A phenylalanine on a β-strand of the target is the landmark of this site, its ring within reach of a neighbouring tyrosine and a short helix. The target is a DUF2500 domain-containing protein, or possibly one domain of it, from an Erysipelotrichia bacterium, and its partner is a 65-residue minibinder. All structures and binding outcomes here are computational estimates, and none has been measured.

Target sequence: MVILKGVKEKRNNDKAEILKRYGTVISKRFFVRSFTTYYVTFELDNSERKEFRVSAEKYGLLVENDYGLLTFQGTRFMSFERIK

Starting binder: ESTEENAYIFIALDALVAAYKARGGSADVEFDMSNPQDIEKFKAFLRYLAKKLDDEDEDEEEEEE

This is the structural model for those sequences.
Amino acid sequence: MVILKGVKEKRNNDKAEILKRYGTVISKRFFVRSFTTYYVTFELDNSERKEFRVSAEKYGLLVENDYGLLTFQGTRFMSFERIK
Amino acid sequence: ESTEENAYIFIALDALVAAYKARGGSADVEFDMSNPQDIEKFKAFLRYLAKKLDDEDEDEEEEEE
């Protein structure tokens, strides 16, 4: 049940700590299905890879190999401040 | 500069896909933009959407609201 999954994910994210980690954009993909959905994968400074669903606008602004400060909350992308 | 243009491109894609679906269209595709072949697939998809919407807009250009 896709709608219930989204509601639970939002509730879990609202409870999660907001984290800031340095990371690099390593891949970008998107799907055109029932909805157009955009995904960006970062490799963080601890070598962990995390994929986030982002808005169309943010998707266009993020470029592979950009390095910067990623702010996120659970599975929710919040911002990326490009350094280099 | 080019990143700001990219943002507008994907915002526009959302609108084009929404219009296509409002007219009964459907799609089930994935694009990995790290893959050059998927970049060409994406360009072809954009041309497809533009053609489908343009063909169906011919009758509306003379009607004003």
């Amino acid at each position: 049940m896709v709608i219930l999954k989204g509601v639970k994910e939002k509730r879990n994210n609202d409870k999660a700590e907001i984290l800031k980690r340095y990371g690099t954009v390593i891949s970008k993909r998107f799907f055109v299905r029932s909805f157009t959905t955009y995904y960006v994968t970062f490799e963080l400074d601890n070598s962990e890879r995390k994929e986030f669903r982002v808005s169309a606008e943010k998707y266009g602004l993020l470029v592979e190999n950009d390095y910067g400060l990623l702010t996120f909350q659970g599975t929710r992308f919040m911002s990326f401040e490009r350094i280099k | 500069e080019s990143t700001e243009e990219n943002a507008y491109i994907f915002i526009a894609l959302d609108a084009l896909v929404a219009a296509y679906k409002a007219r009964g269209g459907s799609a089930d595709v994935e694009f990995d933009m790290s893959n050059p072949q998927d970049i060409e697939k994406f360009k072809a998809f954009l041309r497809y959407l533009a053609k489908k919407l343009d063909d169906e807009d011919e009758d509306e250009e003379e009607e004003e609201e």

That phenylalanine is Phe30. In the starting model, the binder's Phe10, Leu13, Phe31, Met33 and Phe42 gather around it. The binder's first helix runs across the target's Tyr38 and the helix from Ala56 to Leu61, while the binder's strand pairs with the target's through backbone hydrogen bonds. Every mutation is in the binder, and each design is built on and compared with the incumbent, the best design so far.

## Design 1

A7Y/F45N is predicted to destabilize the complex severely. In the incumbent, Ala7 of the first helix rests against the target's Glu57 and Leu61, and Phe45 of the second helix covers the target's Val32. The variant has no reliable binding pose. Tyrosine may be too bulky for the first spot, or asparagine too polar for the second.

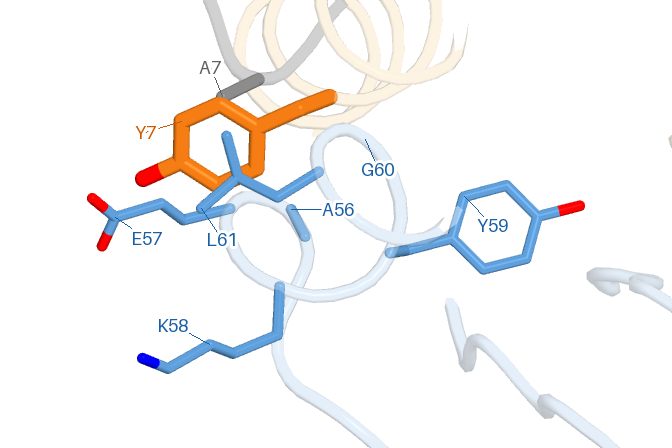
A7Y laid onto the incumbent's pose by the target's Glu57 and Leu61, with the old side chain gray, the new one orange and target residues blue. Each close-up shows one of several predicted models, with close polar atoms joined by dashes; some don't hold up in repeat predictions, and the text doesn't count them.

## Design 2

A7G/F10Y/L13M is predicted to be highly damaging. All three positions line the first helix: Phe10 lies among the target's Phe30, Tyr38, Ala56, Tyr59 and Gly60, and Leu13 touches Phe30 and Tyr38. No dependable arrangement emerges. Glycine tends to loosen helices, and a hydroxyl on ring 10 may lack room, but the effects cannot be separated.

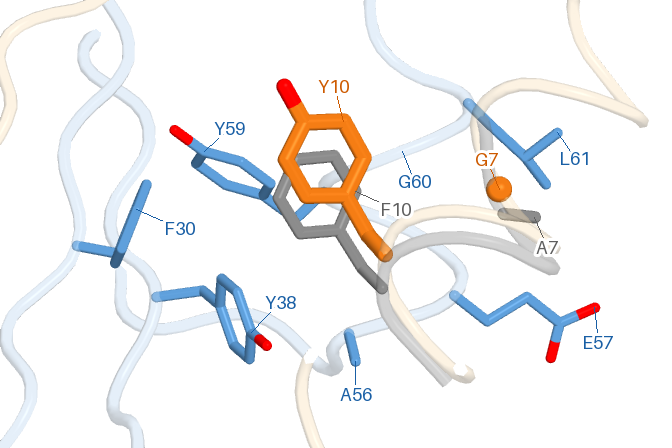
F10Y and A7G near the target's Phe30, Tyr38, Glu57 and Leu61.

## Design 3

With F10L/K21E/A27I, the complex is predicted to be much less stable. Leucine replaces the ring at position 10, glutamate replaces a lysine that donates hydrogen bonds to the target's backbone at Arg33 and Ser34, and isoleucine enlarges a loop residue at the interface's edge. The new pose is uncertain, so poorer filling around the target's Phe30 is only a possibility.

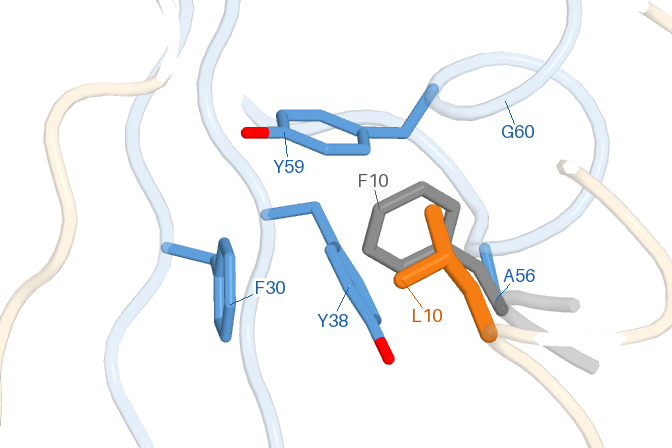
F10L among the target's Phe30, Tyr38 and Tyr59.

## Design 4

K21A/V29M is predicted to stabilize the complex, and becomes the incumbent. Ala21 gives up the lysine's hydrogen bonds and only grazes the target's Ser34. On the binder's strand, Met29 keeps its backbone bond to the target's Val32 but not the valine's packing.

Nearby, the binder's Val17 gains the target's Phe35 and the binder's Phe31 gains Val32, while Leu13 leaves the target's Tyr38, and Asp28 keeps only its salt bridge to the target's Arg33. Added nonpolar contact may outweigh the lost bonds, though neither mutation can be credited alone.

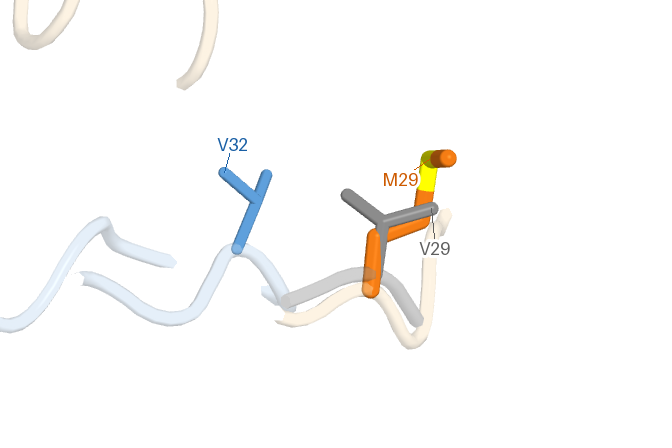
V29M beside the target's Val32.

## Design 5

T3M/F45M is predicted to destabilize the complex markedly. Near the start of the first helix, Met3 extends the threonine's contact with the target's Leu61 to Val63 and Arg82, and Met45 still touches the target's Val32. The binder's Asp28 regains its backbone bond, while Met33 loses one to the target's Lys28. These shifts hardly explain so large a drop, though a flexible chain at 45 may support the interface less well than a ring.

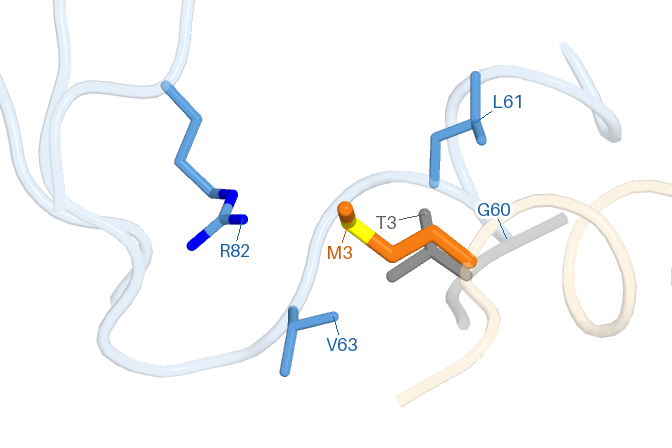
T3M near the target's Leu61, Val63 and Arg82.

## Design 6

D28E/F31N/M33Q is predicted to do heavy damage. The binder's Phe31 and Met33 both contact the target's Phe30 in the incumbent, and Asp28 pairs with the target's Arg33. The variant cannot be placed with confidence. Glutamate preserves the charge, so the likelier problem is the pair of polar amides replacing the hydrophobic cover over Phe30.

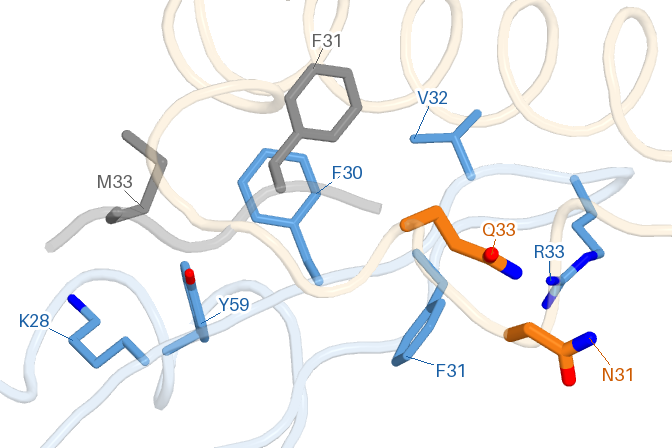
F31N and M33Q laid onto the incumbent's pose near the target's Lys28, Phe30 and Val32.

## Design 7

For D14H/F31I, the prediction is a less stable complex. Asp14, in the first helix, lies against the target's Tyr38 and hydrogen-bonds to it; His14 bonds to the target's Thr36 instead. Ile31 retains the strand pairing and contact with the target's Phe30 but no longer reaches Val32. The binder's Ile11 and Leu13 pick up contacts, apparently too little to compensate.

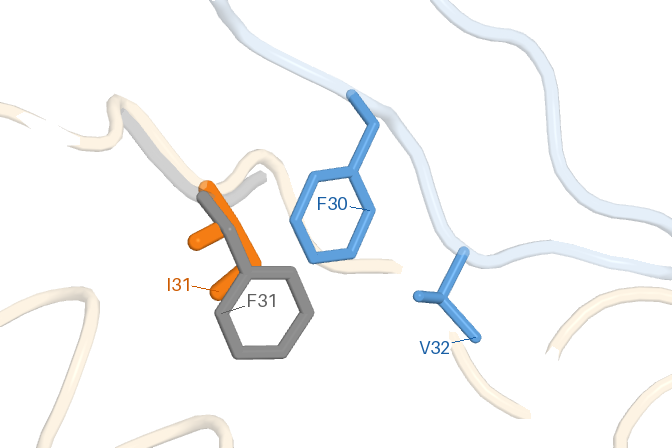
F31I beside the target's Phe30 and Val32.

## Design 8

A27K/M33E is predicted to be very damaging. Lys27 stays as peripheral as the alanine. Glu33, in the loop after the binder's strand, forms a salt bridge with the target's Lys28 and a hydrogen bond with Tyr59, but abandons the methionine's packing on Phe30. The binder's Glu30 also loses its salt bridge to the target's Arg29. Polar bonds must compete with water, and here they seem a poor exchange for covering an aromatic ring.

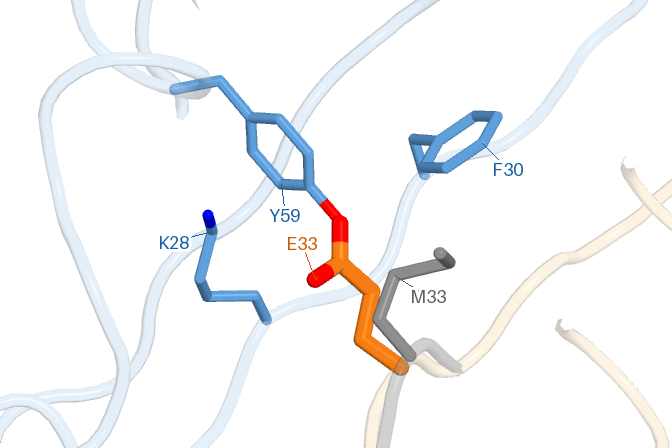
M33E among the target's Lys28, Phe30 and Tyr59.

## Design 9

T3L/N6Y is predicted to destabilize the complex. Leu3 merely brushes the target's Leu61 and its neighbours, where threonine sat against Leu61. One helical turn along, Tyr6 lies on the target's Gly60, as asparagine did. The larger side chains gain no firm new partner, suggesting that bulk alone does not help here.

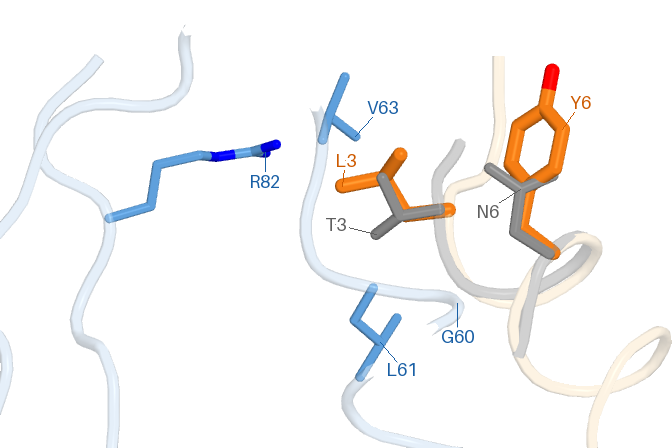
T3L and N6Y near the target's Gly60, Leu61 and Val63.

## Design 10

T3P/N6M/A18P is predicted to be advantageous, and takes over as the incumbent. Pro3 contacts the target's Leu61 and Val63, Met6 keeps the contact with Gly60, and Pro18 meets Phe35, where alanine had no steady partner. The binder's Ala7 now reaches the target's Gly60, and Leu13 and Asp14 engage Thr36, although Phe10 loses its backbone bond to Tyr38.

Proline suits a helix's first turn and stacks well on aromatic rings, though further along it can bend the helix. The three mutations together may seat this helix more closely.

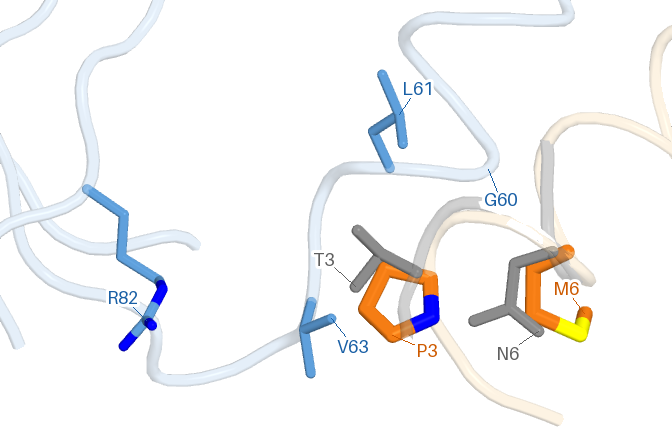
T3P and N6M near the target's Gly60, Leu61 and Val63.

## Design 11

A large loss of stability is predicted for A7G/E30D. The methyl of Ala7 fits against the target's Glu57, Gly60 and Leu61, which glycine scarcely touches. On the binder's strand, Asp30 still contacts the target's Phe31 but switches the salt bridge from Arg29 to Arg33, and Met29 gains a backbone bond to Arg33. A gap between the helices is a plausible cause, as is the shorter acid.

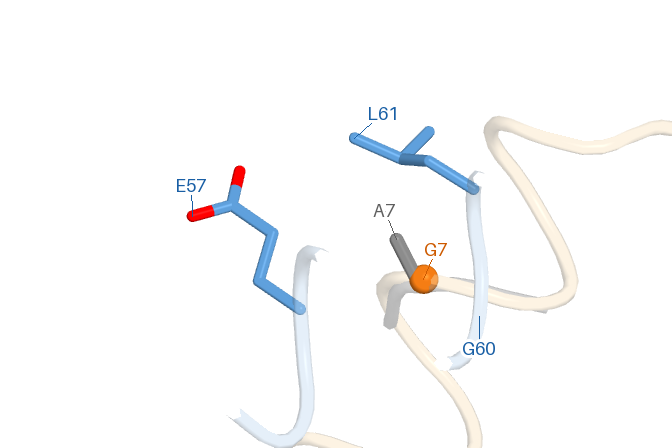
A7G facing the target's Glu57, Gly60 and Leu61.

## Design 12

K41R/E63L is predicted to be tolerated, leaving stability about unchanged. Position 41 in the second helix and position 63 in the acidic tail make no lasting contact with the target before or after, which probably explains the indifference. The incumbent stays.

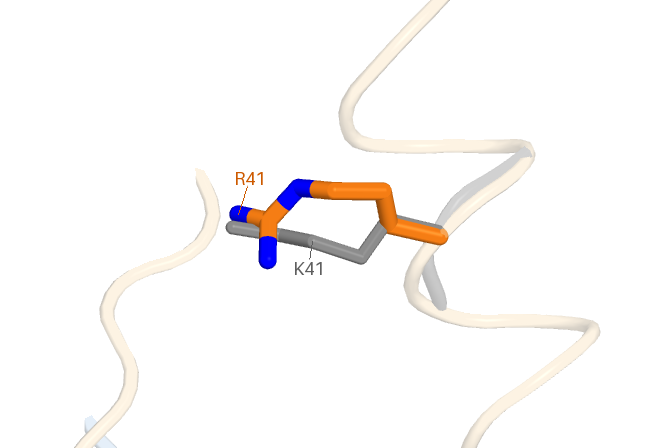
K41R, with no target residue close enough to be drawn.

## Design 13

A27I/D59E/E63L is predicted to be damaging. Ile27 reaches the target's Val32, which alanine only skimmed, while positions 59 and 63 stay clear of the target. The binder's Phe10 and Ser34 gain hydrogen bonds, but Leu13 loses the target's Phe30 and Thr36, and Asp14 its bond to Thr36. The bulkier loop residue may improve its own packing at the first helix's expense.

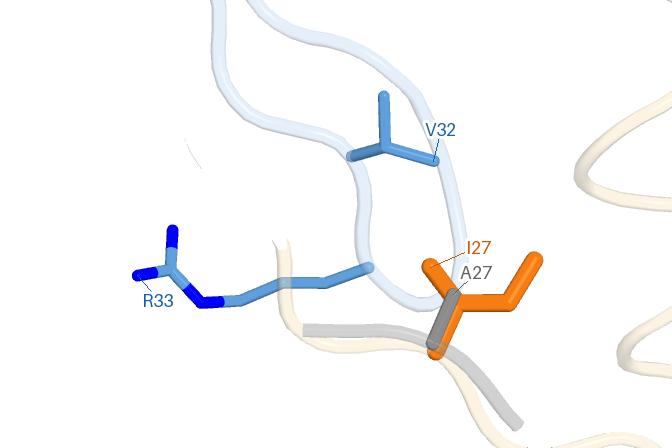
A27I beside the target's Val32 and Arg33.

## Design 14

F31Y/S34Q is predicted to lower the stability of the complex. Tyr31 preserves the phenylalanine's contacts. The binder's Ser34 hardly reached the target's Glu64, whereas Gln34 contacts Glu64 and Ser27 and hydrogen-bonds to the backbone of Ile26. Other contacts are added too, and only Met29's packing on the target's Val32, present in this incumbent, disappears. The contacts offer no clear explanation.

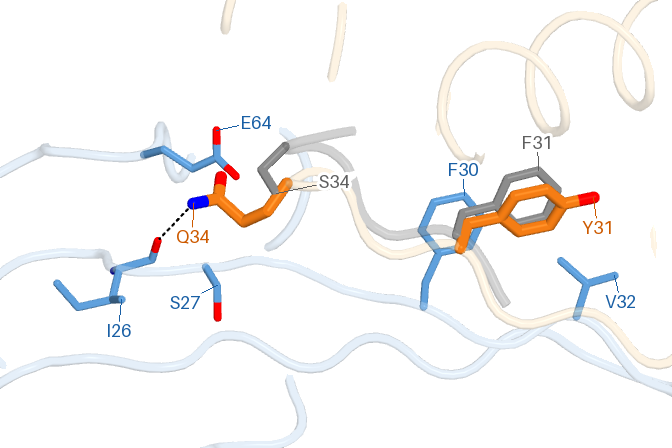
F31Y and S34Q near the target's Ile26, Phe30, Val32 and Glu64.

## Design 15

I11K/Y20F/E62A is predicted to destabilize the complex. In the first helix, Lys11 lies against the target's Glu57 as isoleucine did, without forming a salt bridge, and positions 20 and 62 remain off the interface. The binder's Phe10 regains its backbone bond, while Met29 slips off the target's Val32. The cause is unclear, but opposite charges side by side do not guarantee an ion pair.

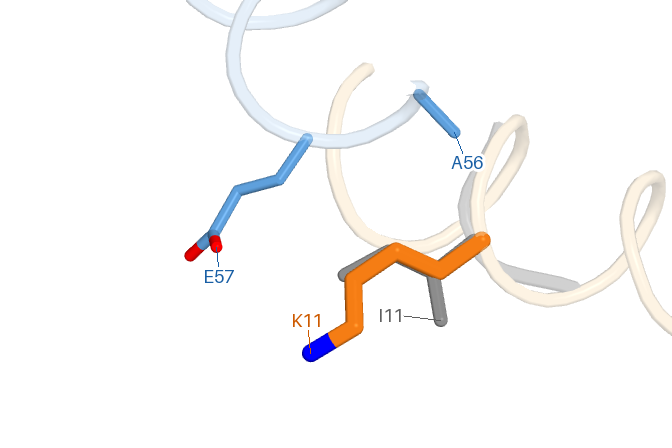
I11K near the target's Ala56 and Glu57.

## Design 16

Severe damage is predicted for A7P/F10H/F31Y, which yields no trustworthy pose. Proline at 7 could distort the binder's helix just where alanine meets the target's. Histidine is smaller and more polar than Phe10, and may fit poorly between the target's Phe30 and Tyr59. Tyr31 is an unlikely sole cause, since it kept its contacts in design 14.

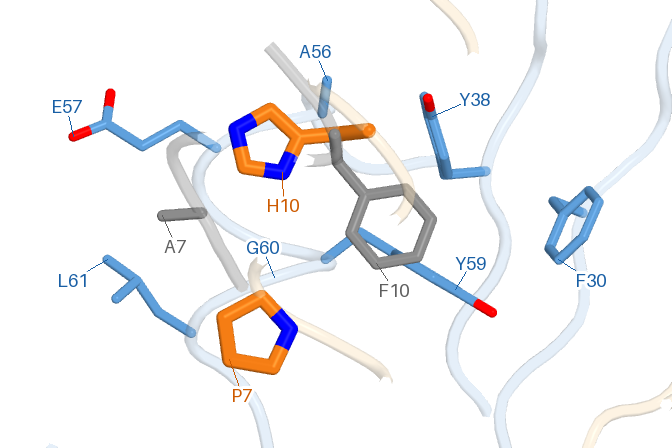
F10H and A7P near the target's Phe30, Tyr38, Tyr59 and Leu61.

## Design 17

F10V/D14V/E30R is predicted to destabilize the complex greatly. The binder's position 10 loses its ring, position 14 can no longer hydrogen-bond through its side chain to the target's Thr36 and Tyr38, and position 30 turns positive beside the target's Arg29. With no credible pose to inspect, any of these could be responsible.

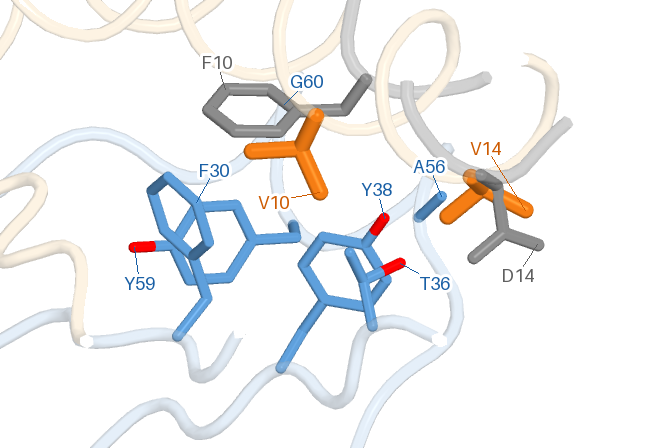
F10V and D14V laid onto the incumbent's pose near the target's Phe30, Thr36 and Tyr38.

## Design 18

F10M/A27Q/M33G is predicted to be strongly damaging. Met10 keeps the phenylalanine's partners except the target's Gly60, and Gln27 remains marginal. Gly33 holds the backbone bond to the target's Lys28 but has no side chain to cover Phe30 and Tyr59. Contacts with the target's Thr36 and Val32 also fall away. Strand pairing appears unable to make up for thinner hydrophobic packing.

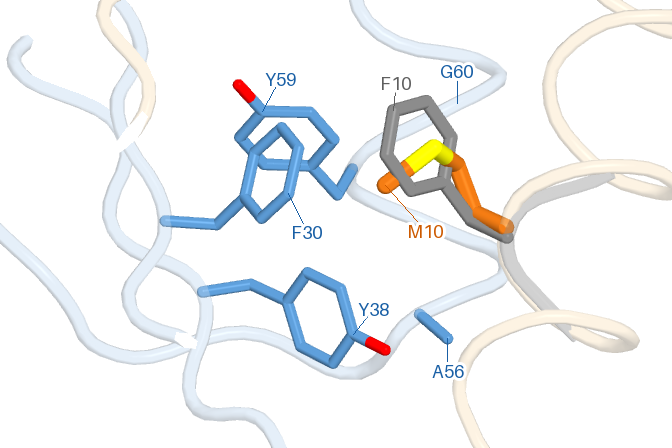
F10M among the target's Phe30, Tyr38, Tyr59 and Gly60.

## Design 19

I11H/L13K/A27E is predicted to leave the complex far less stable. Histidine replaces the isoleucine against the target's Glu57, lysine replaces the leucine on the target's Phe30 and Thr36, and the binder's loop gains an acid. The binding arrangement is unresolved. Burying a charge at position 13 is a reasonable suspect, though it is not tested alone.

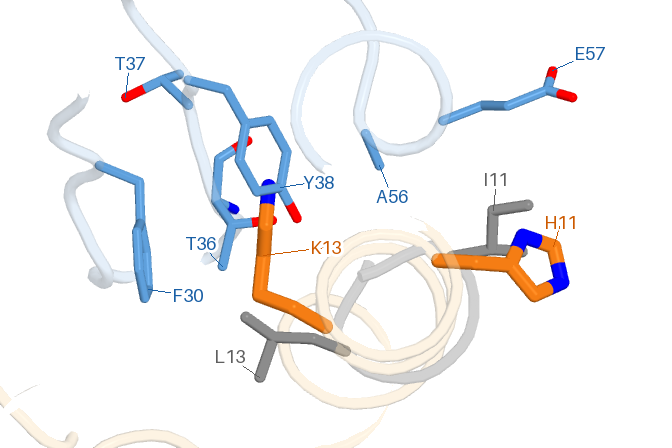
L13K and I11H laid onto the incumbent's pose near the target's Phe30, Thr36 and Glu57.

## What the target asks of a binder

The best overall is design 10, which carries T3P/N6M/A18P/K21A/V29M. It has a confidently modelled interface and is predicted to form a much more stable complex than the starting binder.

Final binder: ESPEEMAYIFIALDALVPAYAARGGSADMEFDMSNPQDIEKFKAFLRYLAKKLDDEDEDEEEEEE

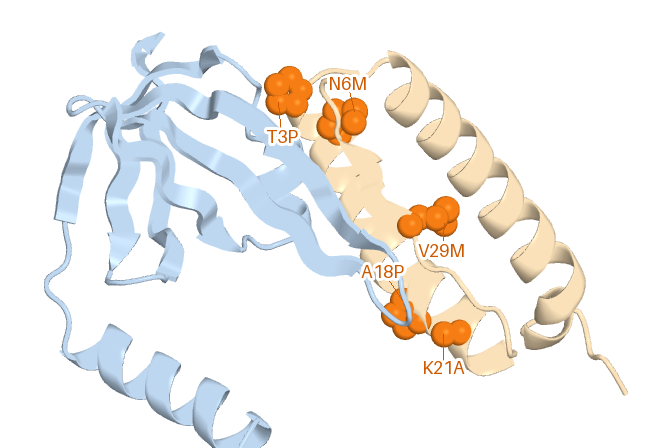
The final complex, with the target pale blue, the binder pale orange and side chains that differ from the start as orange spheres.

Because mutations come in groups, preferences at single positions are inferences. The predictions favor a hydrophobic enclosure for the target's Phe30, built from the binder's Phe10, Leu13, Phe31, Met33 and Phe42, with Met29, Phe31 and Phe45 covering the target's Val32. Every design that replaces Phe10 fares far worse, as does every one that replaces Met33.

Along the first helix, they favor alanine at 7 against the target's helix, and aspartate at 14 for the hydroxyls of the target's Thr36 and Tyr38. Nonpolar residues suit the ends: Pro3 and Met6 by the target's Gly60, Leu61 and Val63, and Val17, Pro18 and Ala21 by its Ser34 and Phe35. The binder's strand should keep its backbone pairing, with Asp28 and Glu30 facing the target's Arg33 and Arg29.

The predictions disfavor glycine, proline or a large ring at 7, enlarging Ala27, and polar or charged replacements around the target's Phe30, even when these bring new hydrogen bonds or salt bridges.